Engineer: The target is an ImmA/IrrE family metallo-endopeptidase from Micrococcales, and the binder is a nanobody, numbered sequentially rather than by an antibody scheme.

Target: MFDPWLVLRGQPHIRLEWATLEGRVGETNGVDLIRLDTRLLQVERRCVLTHELVHVAAAHRGCQPVTVERGVRRRCSELLIHVQDLRRELRWARSMGELAAELWVTERVLEDRLTHLTQQERNYLATGETAALTA

Starting nanobody: QVQLVESGGGLVQAGGSLRLSCAASGSISSIYTMGWYRQAPGKQRELVAAIISETFRAYADSVKGRFTLSRDNAKNTVYLQMNSLKPEDTAVYYCNVETKNEYWGQGTQVTVSS

Folding the sequences together gives this model.
Amino acid sequence: MFDPWLVLRGQPHIRLEWATLEGRVGETNGVDLIRLDTRLLQVERRCVLTHELVHVAAAHRGCQPVTVERGVRRRCSELLIHVQDLRRELRWARSMGELAAELWVTERVLEDRLTHLTQQERNYLATGETAALTA
Amino acid sequence: QVQLVESGGGLVQAGGSLRLSCAASGSISSIYTMGWYRQAPGKQRELVAAIISETFRAYADSVKGRFTLSRDNAKNTVYLQMNSLKPEDTAVYYCNVETKNEYWGQGTQVTVSS
């Protein structure tokens, strides 16, 4: 299972700070600083840290265009949710909330994953799909 | 299921120290996070300190350098050593343990008087 905390440990130049952030839940300078909001709980922190690590890996400094942000959200969701795990949990999960909880992600990250499935991934999931997805 | 037992809160003068402890018991096969949140009246619960994924000790900026988190793995217990306490540290402190589920203690009151 992907662990963004292990990834962060492998990059000791990145400073991690914890504060109450106004209007956002995470931020980075794209180089050596990640800040996380102190009000986040564990699943949210896991997802937000992964999102910021994708920005750092791409050396994104400053605000990014919407298309770049969409790519970051896609990449983050792919790191956090492997398609085999998605297929396994789809066989029995009853709702988006239950599916997200079992995959240890927020519903937003799960939505991003589902929105950006490749055709090959859709075909792979079709043999194991449950009633968990109503949209 | 995980049971959490908190202790060590109380009333202390500004500049003083307290040590909180939280012992986890029950079905604790995969503890991912152990630590402390706090909530002052009228405010949202916020992170104070946690051990995350065995690899990181997280501290809120407001407590960094004053509070020290430690863990006794044999007892599944975390300790929060709180030094140089300020009236702003007055809150209910909640132990938090995360596996794939979230578990919370009942809270322990810390009151710092000037």

What is the site like?

Analyst: It combines a hydrophobic patch around target Trp5, Leu8 and Trp18 with a more polar stretch from Thr38 to Arg45. Target Asp3, Arg9 and Trp104 lie around them. The structures and outcomes I describe are computed predictions, plausible but never measured.

Engineer: The starting nanobody is our baseline. What about Y32F+T33R+I52L+T55S?

Analyst: Binder Tyr32 hydrogen-bonds to target Asp3 and rests against Trp5 and Trp104. Binder Thr33 hydrogen-bonds to target Gln42, Ile52 contacts target Trp5 and Trp18, and Thr55 grazes target Arg9. Predicted affinity decreases sharply, and no reliable pose emerges. Phenylalanine lacks the hydroxyl for Asp3, and arginine brings positive charge near target Arg45, but neither is isolated as the cause.

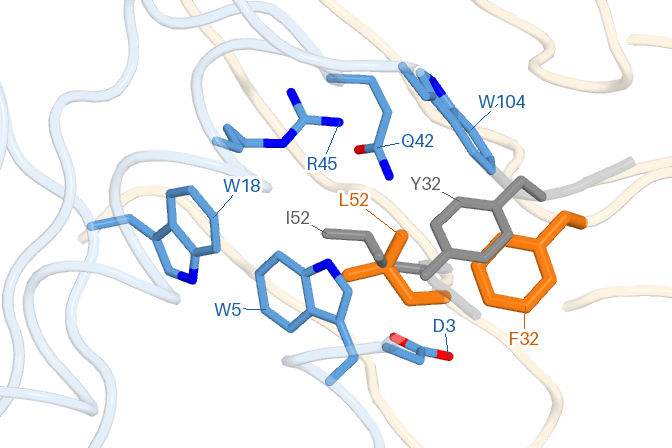
Y32F and I52L overlaid on the baseline pose near target Asp3, Trp5 and Trp18, with old side chains gray, new ones orange and target residues blue. These views use one predicted model apiece and draw its polar contacts as dashes; the description keeps to bonds found in a majority of the models.

Engineer: And T55S+E98L?

Analyst: Binder Thr55 only brushes target Arg9, while Glu98 lies against target Gln42. The calculation strongly disfavors this mutant and cannot place it with confidence. Leucine may suit those polar surroundings poorly, though the serine could also contribute.

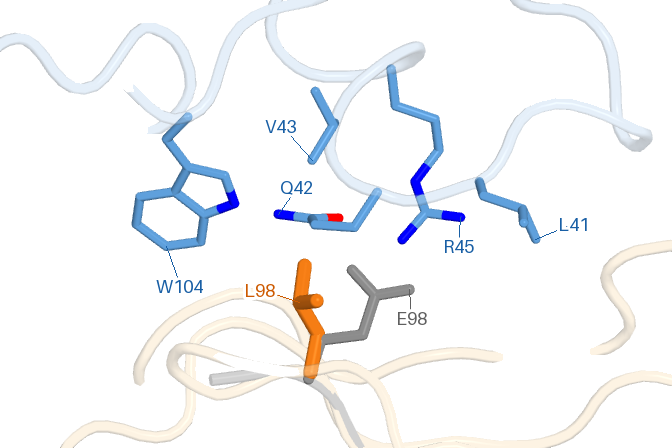
E98L overlaid on the baseline pose near target Gln42 and Arg45.

Engineer: What does I31R+F56I+T99D do?

Analyst: Binder Ile31 has no lasting contact, Phe56 covers target Trp5, Leu8 and Arg9, and Thr99 skims target Trp104. Computed binding goes far down, leaving the pose uncertain. Branched isoleucine may fit poorly where the flat ring lies, but the two new charges confound that reading.

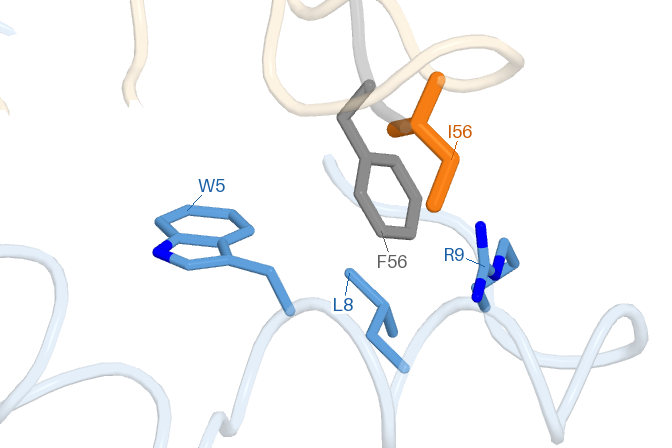
F56I beside target Trp5, Leu8 and Arg9.

Engineer: How about S53L+E98L+K100Y?

Analyst: Binder Ser53 hydrogen-bonds to target Asp3 beside Trp5. Binder Glu98 meets target Gln42, and Lys100 lies along target Trp104. The combination is predicted to be highly deleterious, with no dependable binding mode. Leucine cannot supply serine's hydrogen bond, and E98L now appears in two disfavored mutants, though never alone.

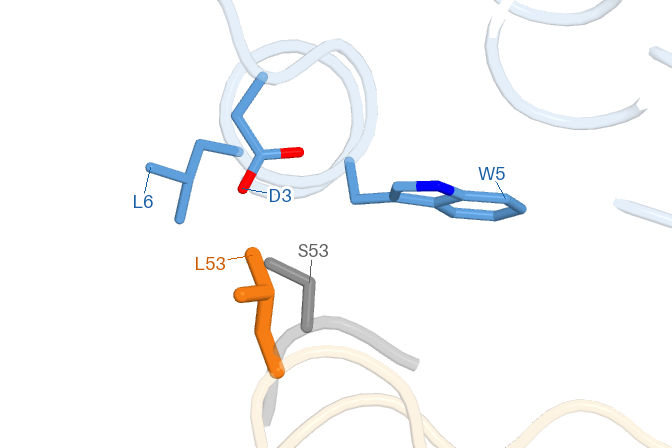
S53L overlaid on the baseline pose near target Asp3, Trp5 and Leu6.

Engineer: What happens with I52V+A58S?

Analyst: Binder Ile52 touches target Trp5 and Trp18, and Ala58 also meets Trp18. This pair is far inferior by the score, and its placement is unresolved. Valine may cover the rings less well, or serine may fit awkwardly beside Trp18, but there are no trustworthy contacts to decide it.

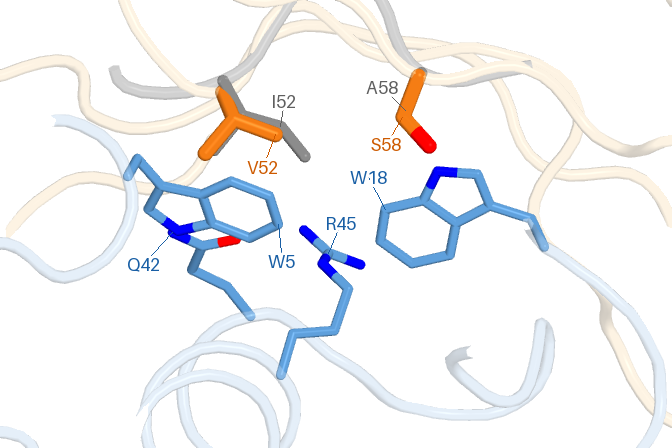
I52V and A58S overlaid on the baseline pose near target Trp5 and Trp18.

Engineer: And Y32G+T99S?

Analyst: Binder Tyr32 links target Asp3, Trp5 and Trp104, whereas Thr99 hardly reaches that last tryptophan. Predicted affinity decreases steeply, without a settled pose. Glycine is the likelier culprit, since it removes both ring and hydroxyl and may loosen CDR1.

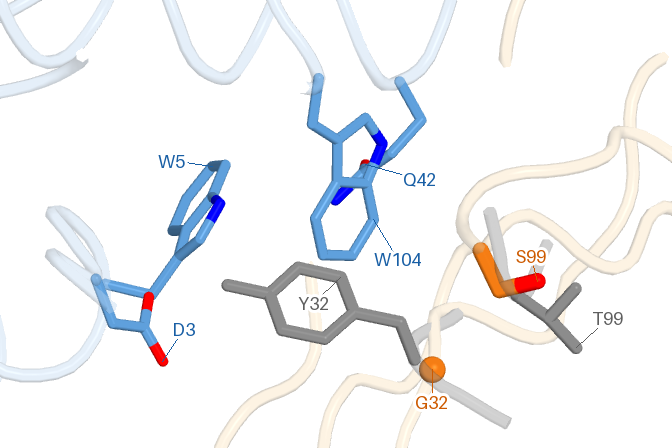
Y32G and T99S overlaid on the baseline pose near target Asp3, Trp5 and Trp104.

Engineer: What about I52E+A58G?

Analyst: Binder Ile52 sits against target Trp5 and Trp18, with Ala58 against Trp18. Predicted affinity increases greatly, and this becomes the baseline. Binder Glu52 keeps both tryptophan contacts and adds a salt bridge to target Arg45, so its carbon chain apparently serves the rings while its tip pairs with the charge.

Binder Gly58 only grazes target Trp18, perhaps letting the surfaces settle closer. Binder Ala50 now reaches Trp18, Leu47 reaches target Arg45, and Phe56 trades target Arg9 for Leu16. The two mutations share the credit.

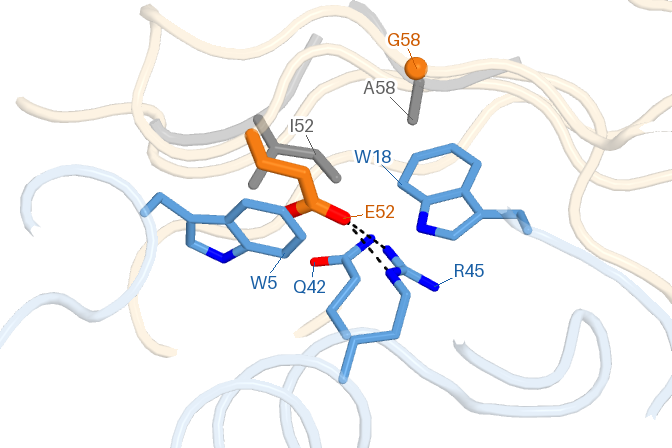
I52E and A58G near target Trp5, Trp18 and Arg45.

Engineer: From there, what does E52I+G58I do?

Analyst: Binder Glu52 contacts both tryptophans and pairs with target Arg45, while Gly58 skirts target Trp18. Computed binding goes down heavily, and the pose becomes unreliable. The salt bridge is impossible, but the starting design holds a pose with Ile52, so crowding from Ile58 probably contributes.

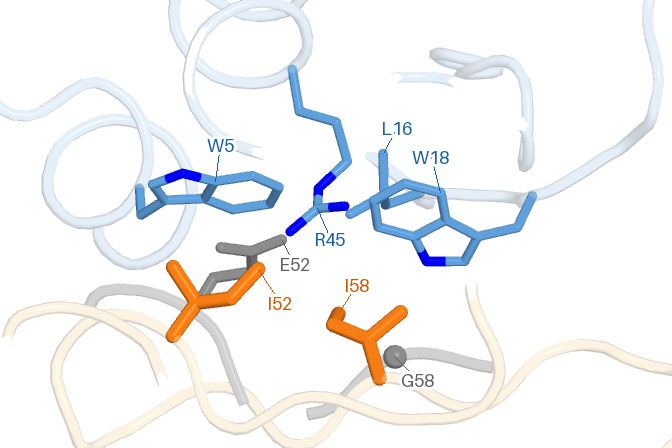
E52I and G58I near target Trp5, Trp18 and Arg45.

Engineer: And S53G+F56L+Y59F?

Analyst: Binder Ser53 bonds to target Asp3, Phe56 contacts target Trp5, Leu8 and Leu16, and Tyr59 brushes target Trp18. The mutant is strongly disfavored by the calculation, with no convincing arrangement. Losing the serine hydroxyl, the aromatic ring at 56, or both could explain it.

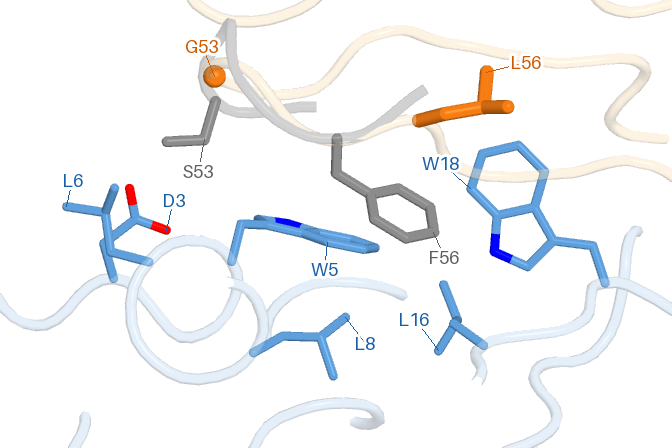
F56L and S53G overlaid on the baseline pose near target Asp3, Trp5, Leu8 and Leu16.

Engineer: How does F56D+N96V+E98Q+E102D fare?

Analyst: Binder Phe56 occupies that same hydrophobic patch, Asn96 has no steady partner, Glu98 meets target Gln42, and Glu102 grazes target Leu41. The set is predicted to be neutral, so the baseline stays.

Binder Asp56 forms a salt bridge with target Arg9, and Thr55 gains a hydrogen bond to it. These may offset the lost ring contacts, suggesting that position 56 need not be aromatic. Binder Gln98 still meets target Gln42, while Val96 and Asp102 make little or no contact.

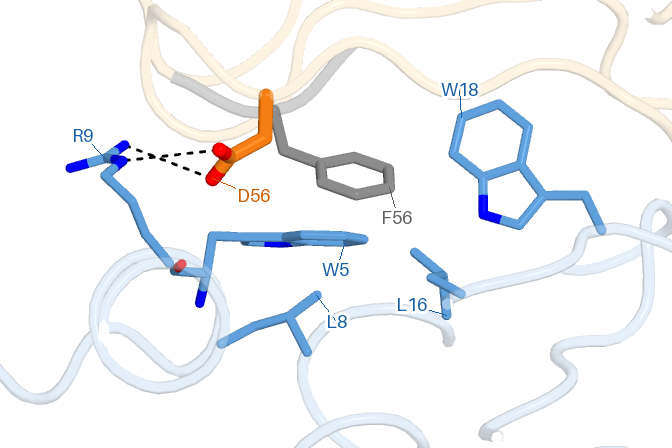
F56D near target Trp5, Leu8, Arg9 and Leu16.

Engineer: What about F56M+G58T+Y59H+E102D?

Analyst: Binder Phe56 spans target Trp5, Leu8 and Leu16. Binder Gly58 and Tyr59 lightly touch target Trp18, as Glu102 does target Leu41. Predicted affinity decreases, and the pose shifts.

Binder Met56 retains only target Trp5, Thr58 presses against Trp5 and Trp18, and His59 and Asp102 remain marginal. Binder Tyr32 loses target Asp3 and Trp5, and Tyr37 loses its bond to the target Leu40 backbone. New contacts with target Val43 and Trp104 apparently fail to compensate. Bulk at 58 may be displacing the nanobody.

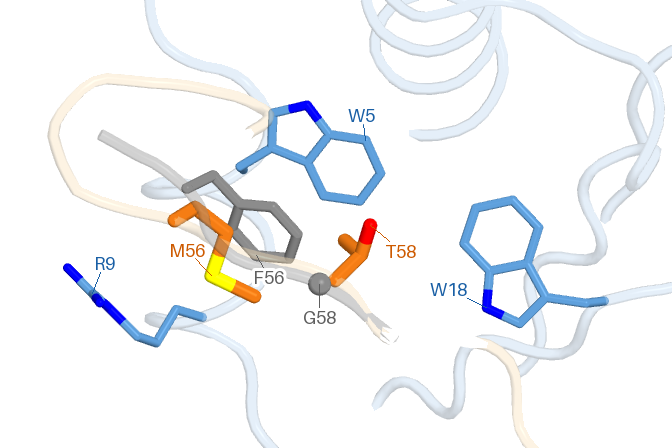
F56M and G58T near target Trp5, Arg9 and Trp18, with the old binder overlaid on the new pose.

Engineer: And I31R+T33S+T55V+T99D?

Analyst: Binder Ile31 lacks a steady contact, Thr33 rests on target Gln42, Thr55 rests on target Arg9, and Thr99 skims target Trp104. Computed binding goes up, making this the baseline.

Binder Arg31 reaches target Met1 and Trp104, and Ser33 keeps target Gln42 while hydrogen-bonding to Arg45. Binder Val55 contacts target Trp5 and Leu6, plausibly suiting them better than a hydroxyl, and its backbone bonds to Arg9. Binder Asp99 stays peripheral, and Tyr32 loses its contacts with target Asp3, Trp5 and Trp104. No single mutation earns the credit, but tolerance of I31R and T99D here casts more suspicion on the earlier F56I.

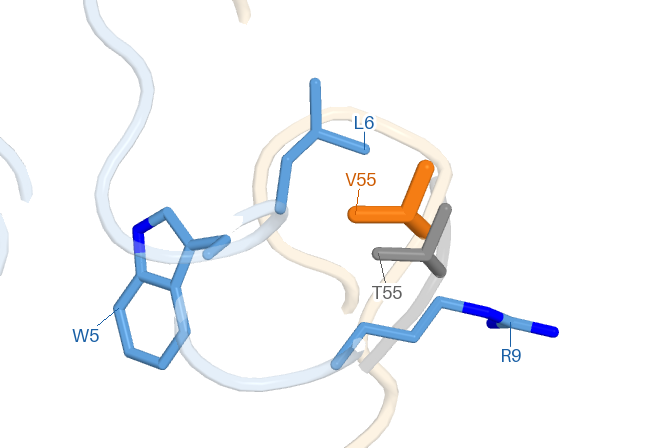
T55V beside target Trp5, Leu6 and Arg9.

Engineer: What does A50Y+Y59H do?

Analyst: Binder Ala50 nestles against target Trp18, which Tyr59 only brushes. The pair is far inferior by the score. Binder Tyr50 contacts target Arg45 instead, His59 stays marginal, and Phe56 loses a contact it has with Trp18 in this baseline. Tyrosine is probably too large for alanine's space, although Y59H appears only in disfavored mutants and cannot be cleared.

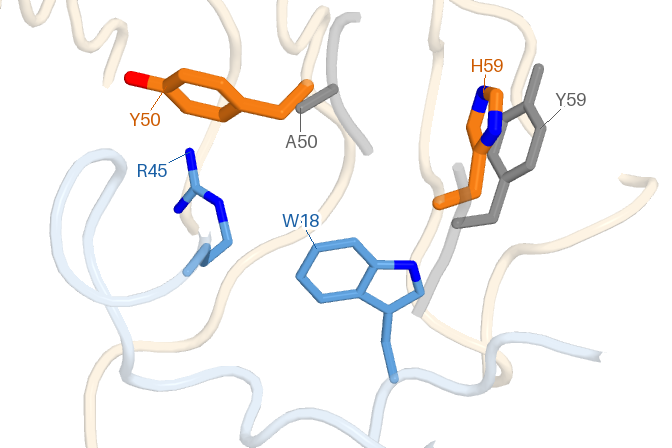
A50Y and Y59H near target Trp18 and Arg45.

Engineer: How about R31F+S53Y+G58P+D99F?

Analyst: Binder Arg31 contacts target Met1 and Trp104, and Ser53 bonds to target Asp3 beside Trp5. Binder Gly58 and Asp99 graze target Trp18 and Trp104, respectively. These mutations are predicted to be severely deleterious, and no credible pose results. Tyrosine may overfill serine's place, and proline may distort the backbone, but their effects are inseparable.

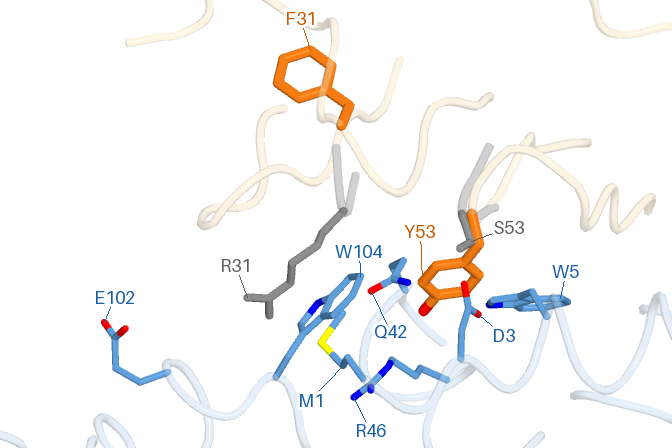
S53Y and R31F overlaid on the baseline pose near target Met1, Asp3, Trp5 and Trp104.

Engineer: And R57T+N96T+E102Q?

Analyst: Binder Arg57 and Asn96 have no persistent contacts, and Glu102 just reaches target Leu41. The calculation favors this mutant, which becomes the baseline. The new side chains touch no more than the old ones, so their contacts do not explain the gain. It may be indirect: binder Glu98 gains a salt bridge to target Arg45, and Lys100 hydrogen-bonds to the backbone of the target's Glu102.

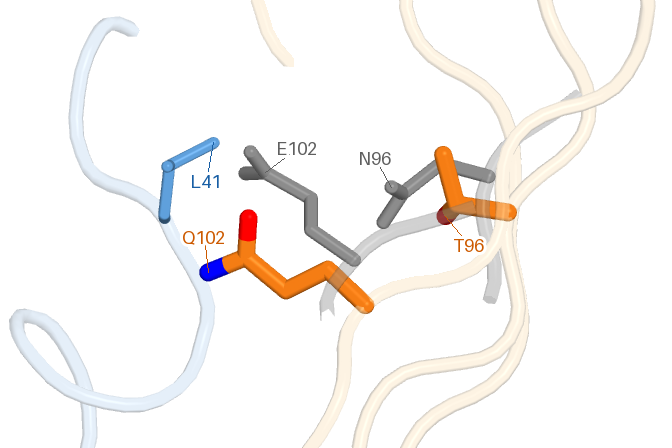
E102Q and N96T near target Leu41.

Engineer: What happens with Y32A+E52L?

Analyst: In this baseline, binder Tyr32 again hydrogen-bonds to target Asp3 and contacts Trp5, Gln42, Arg46 and Trp104. Binder Glu52 joins target Trp5, Trp18 and Arg45. Computed binding goes down drastically, and the pose is indeterminate. Removing a well-connected ring and a salt bridge together is the likely reason.

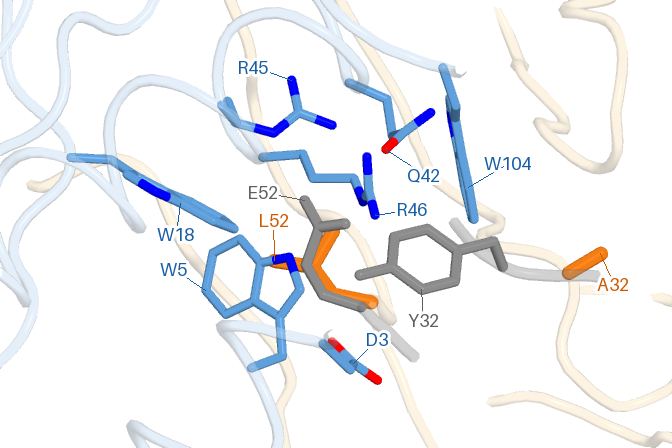
E52L and Y32A overlaid on the baseline pose near target Asp3, Trp5, Trp18 and Arg45.

Engineer: Which design comes out best overall?

Analyst: The one carrying I52E+A58G, I31R+T33S+T55V+T99D and R57T+N96T+E102Q. Its predicted affinity is far above the starting design's, and its interface is modelled with confidence.

Final nanobody: QVQLVESGGGLVQAGGSLRLSCAASGSISSRYSMGWYRQAPGKQRELVAAIESEVFTGYADSVKGRFTLSRDNAKNTVYLQMNSLKPEDTAVYYCTVEDKNQYWGQGTQVTVSS

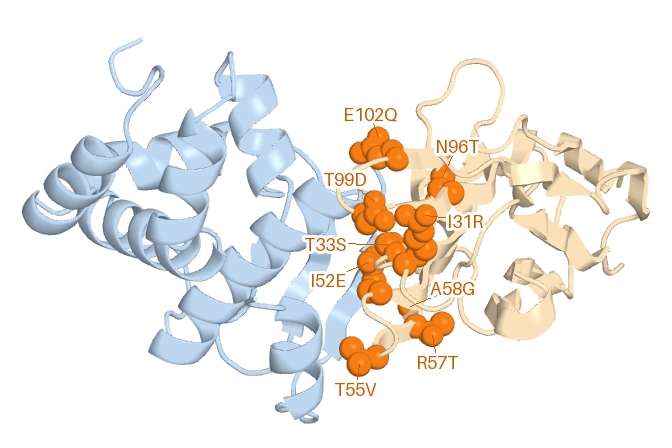
The final complex, with the target pale blue, the binder pale orange and side chains that differ from the start shown as orange spheres.

Engineer: So what does this target want from a binder?

Analyst: The predictions favor acidic and small polar partners for target Arg45, supplied by binder Glu52, Glu98 and Ser33. They favor hydroxyls for target Asp3, from binder Tyr32 and Ser53, and hydrophobic cover around target Trp5, from Val55 and Phe56. Aspartate at 56 seems a workable alternative through target Arg9. Beside target Trp18, they favor very small residues, binder Ala50 and Gly58. Binder framework residues Tyr37, Gln44 and Leu47, never varied, hold the target from Thr38 to Leu41.

The predictions argue against bulk at binder positions 50, 53 and 58, removing Tyr32, replacing Glu52 or Glu98 with hydrophobic residues, and aliphatic substitutes for Phe56. Every mutant combines several changes, so these preferences remain inferences.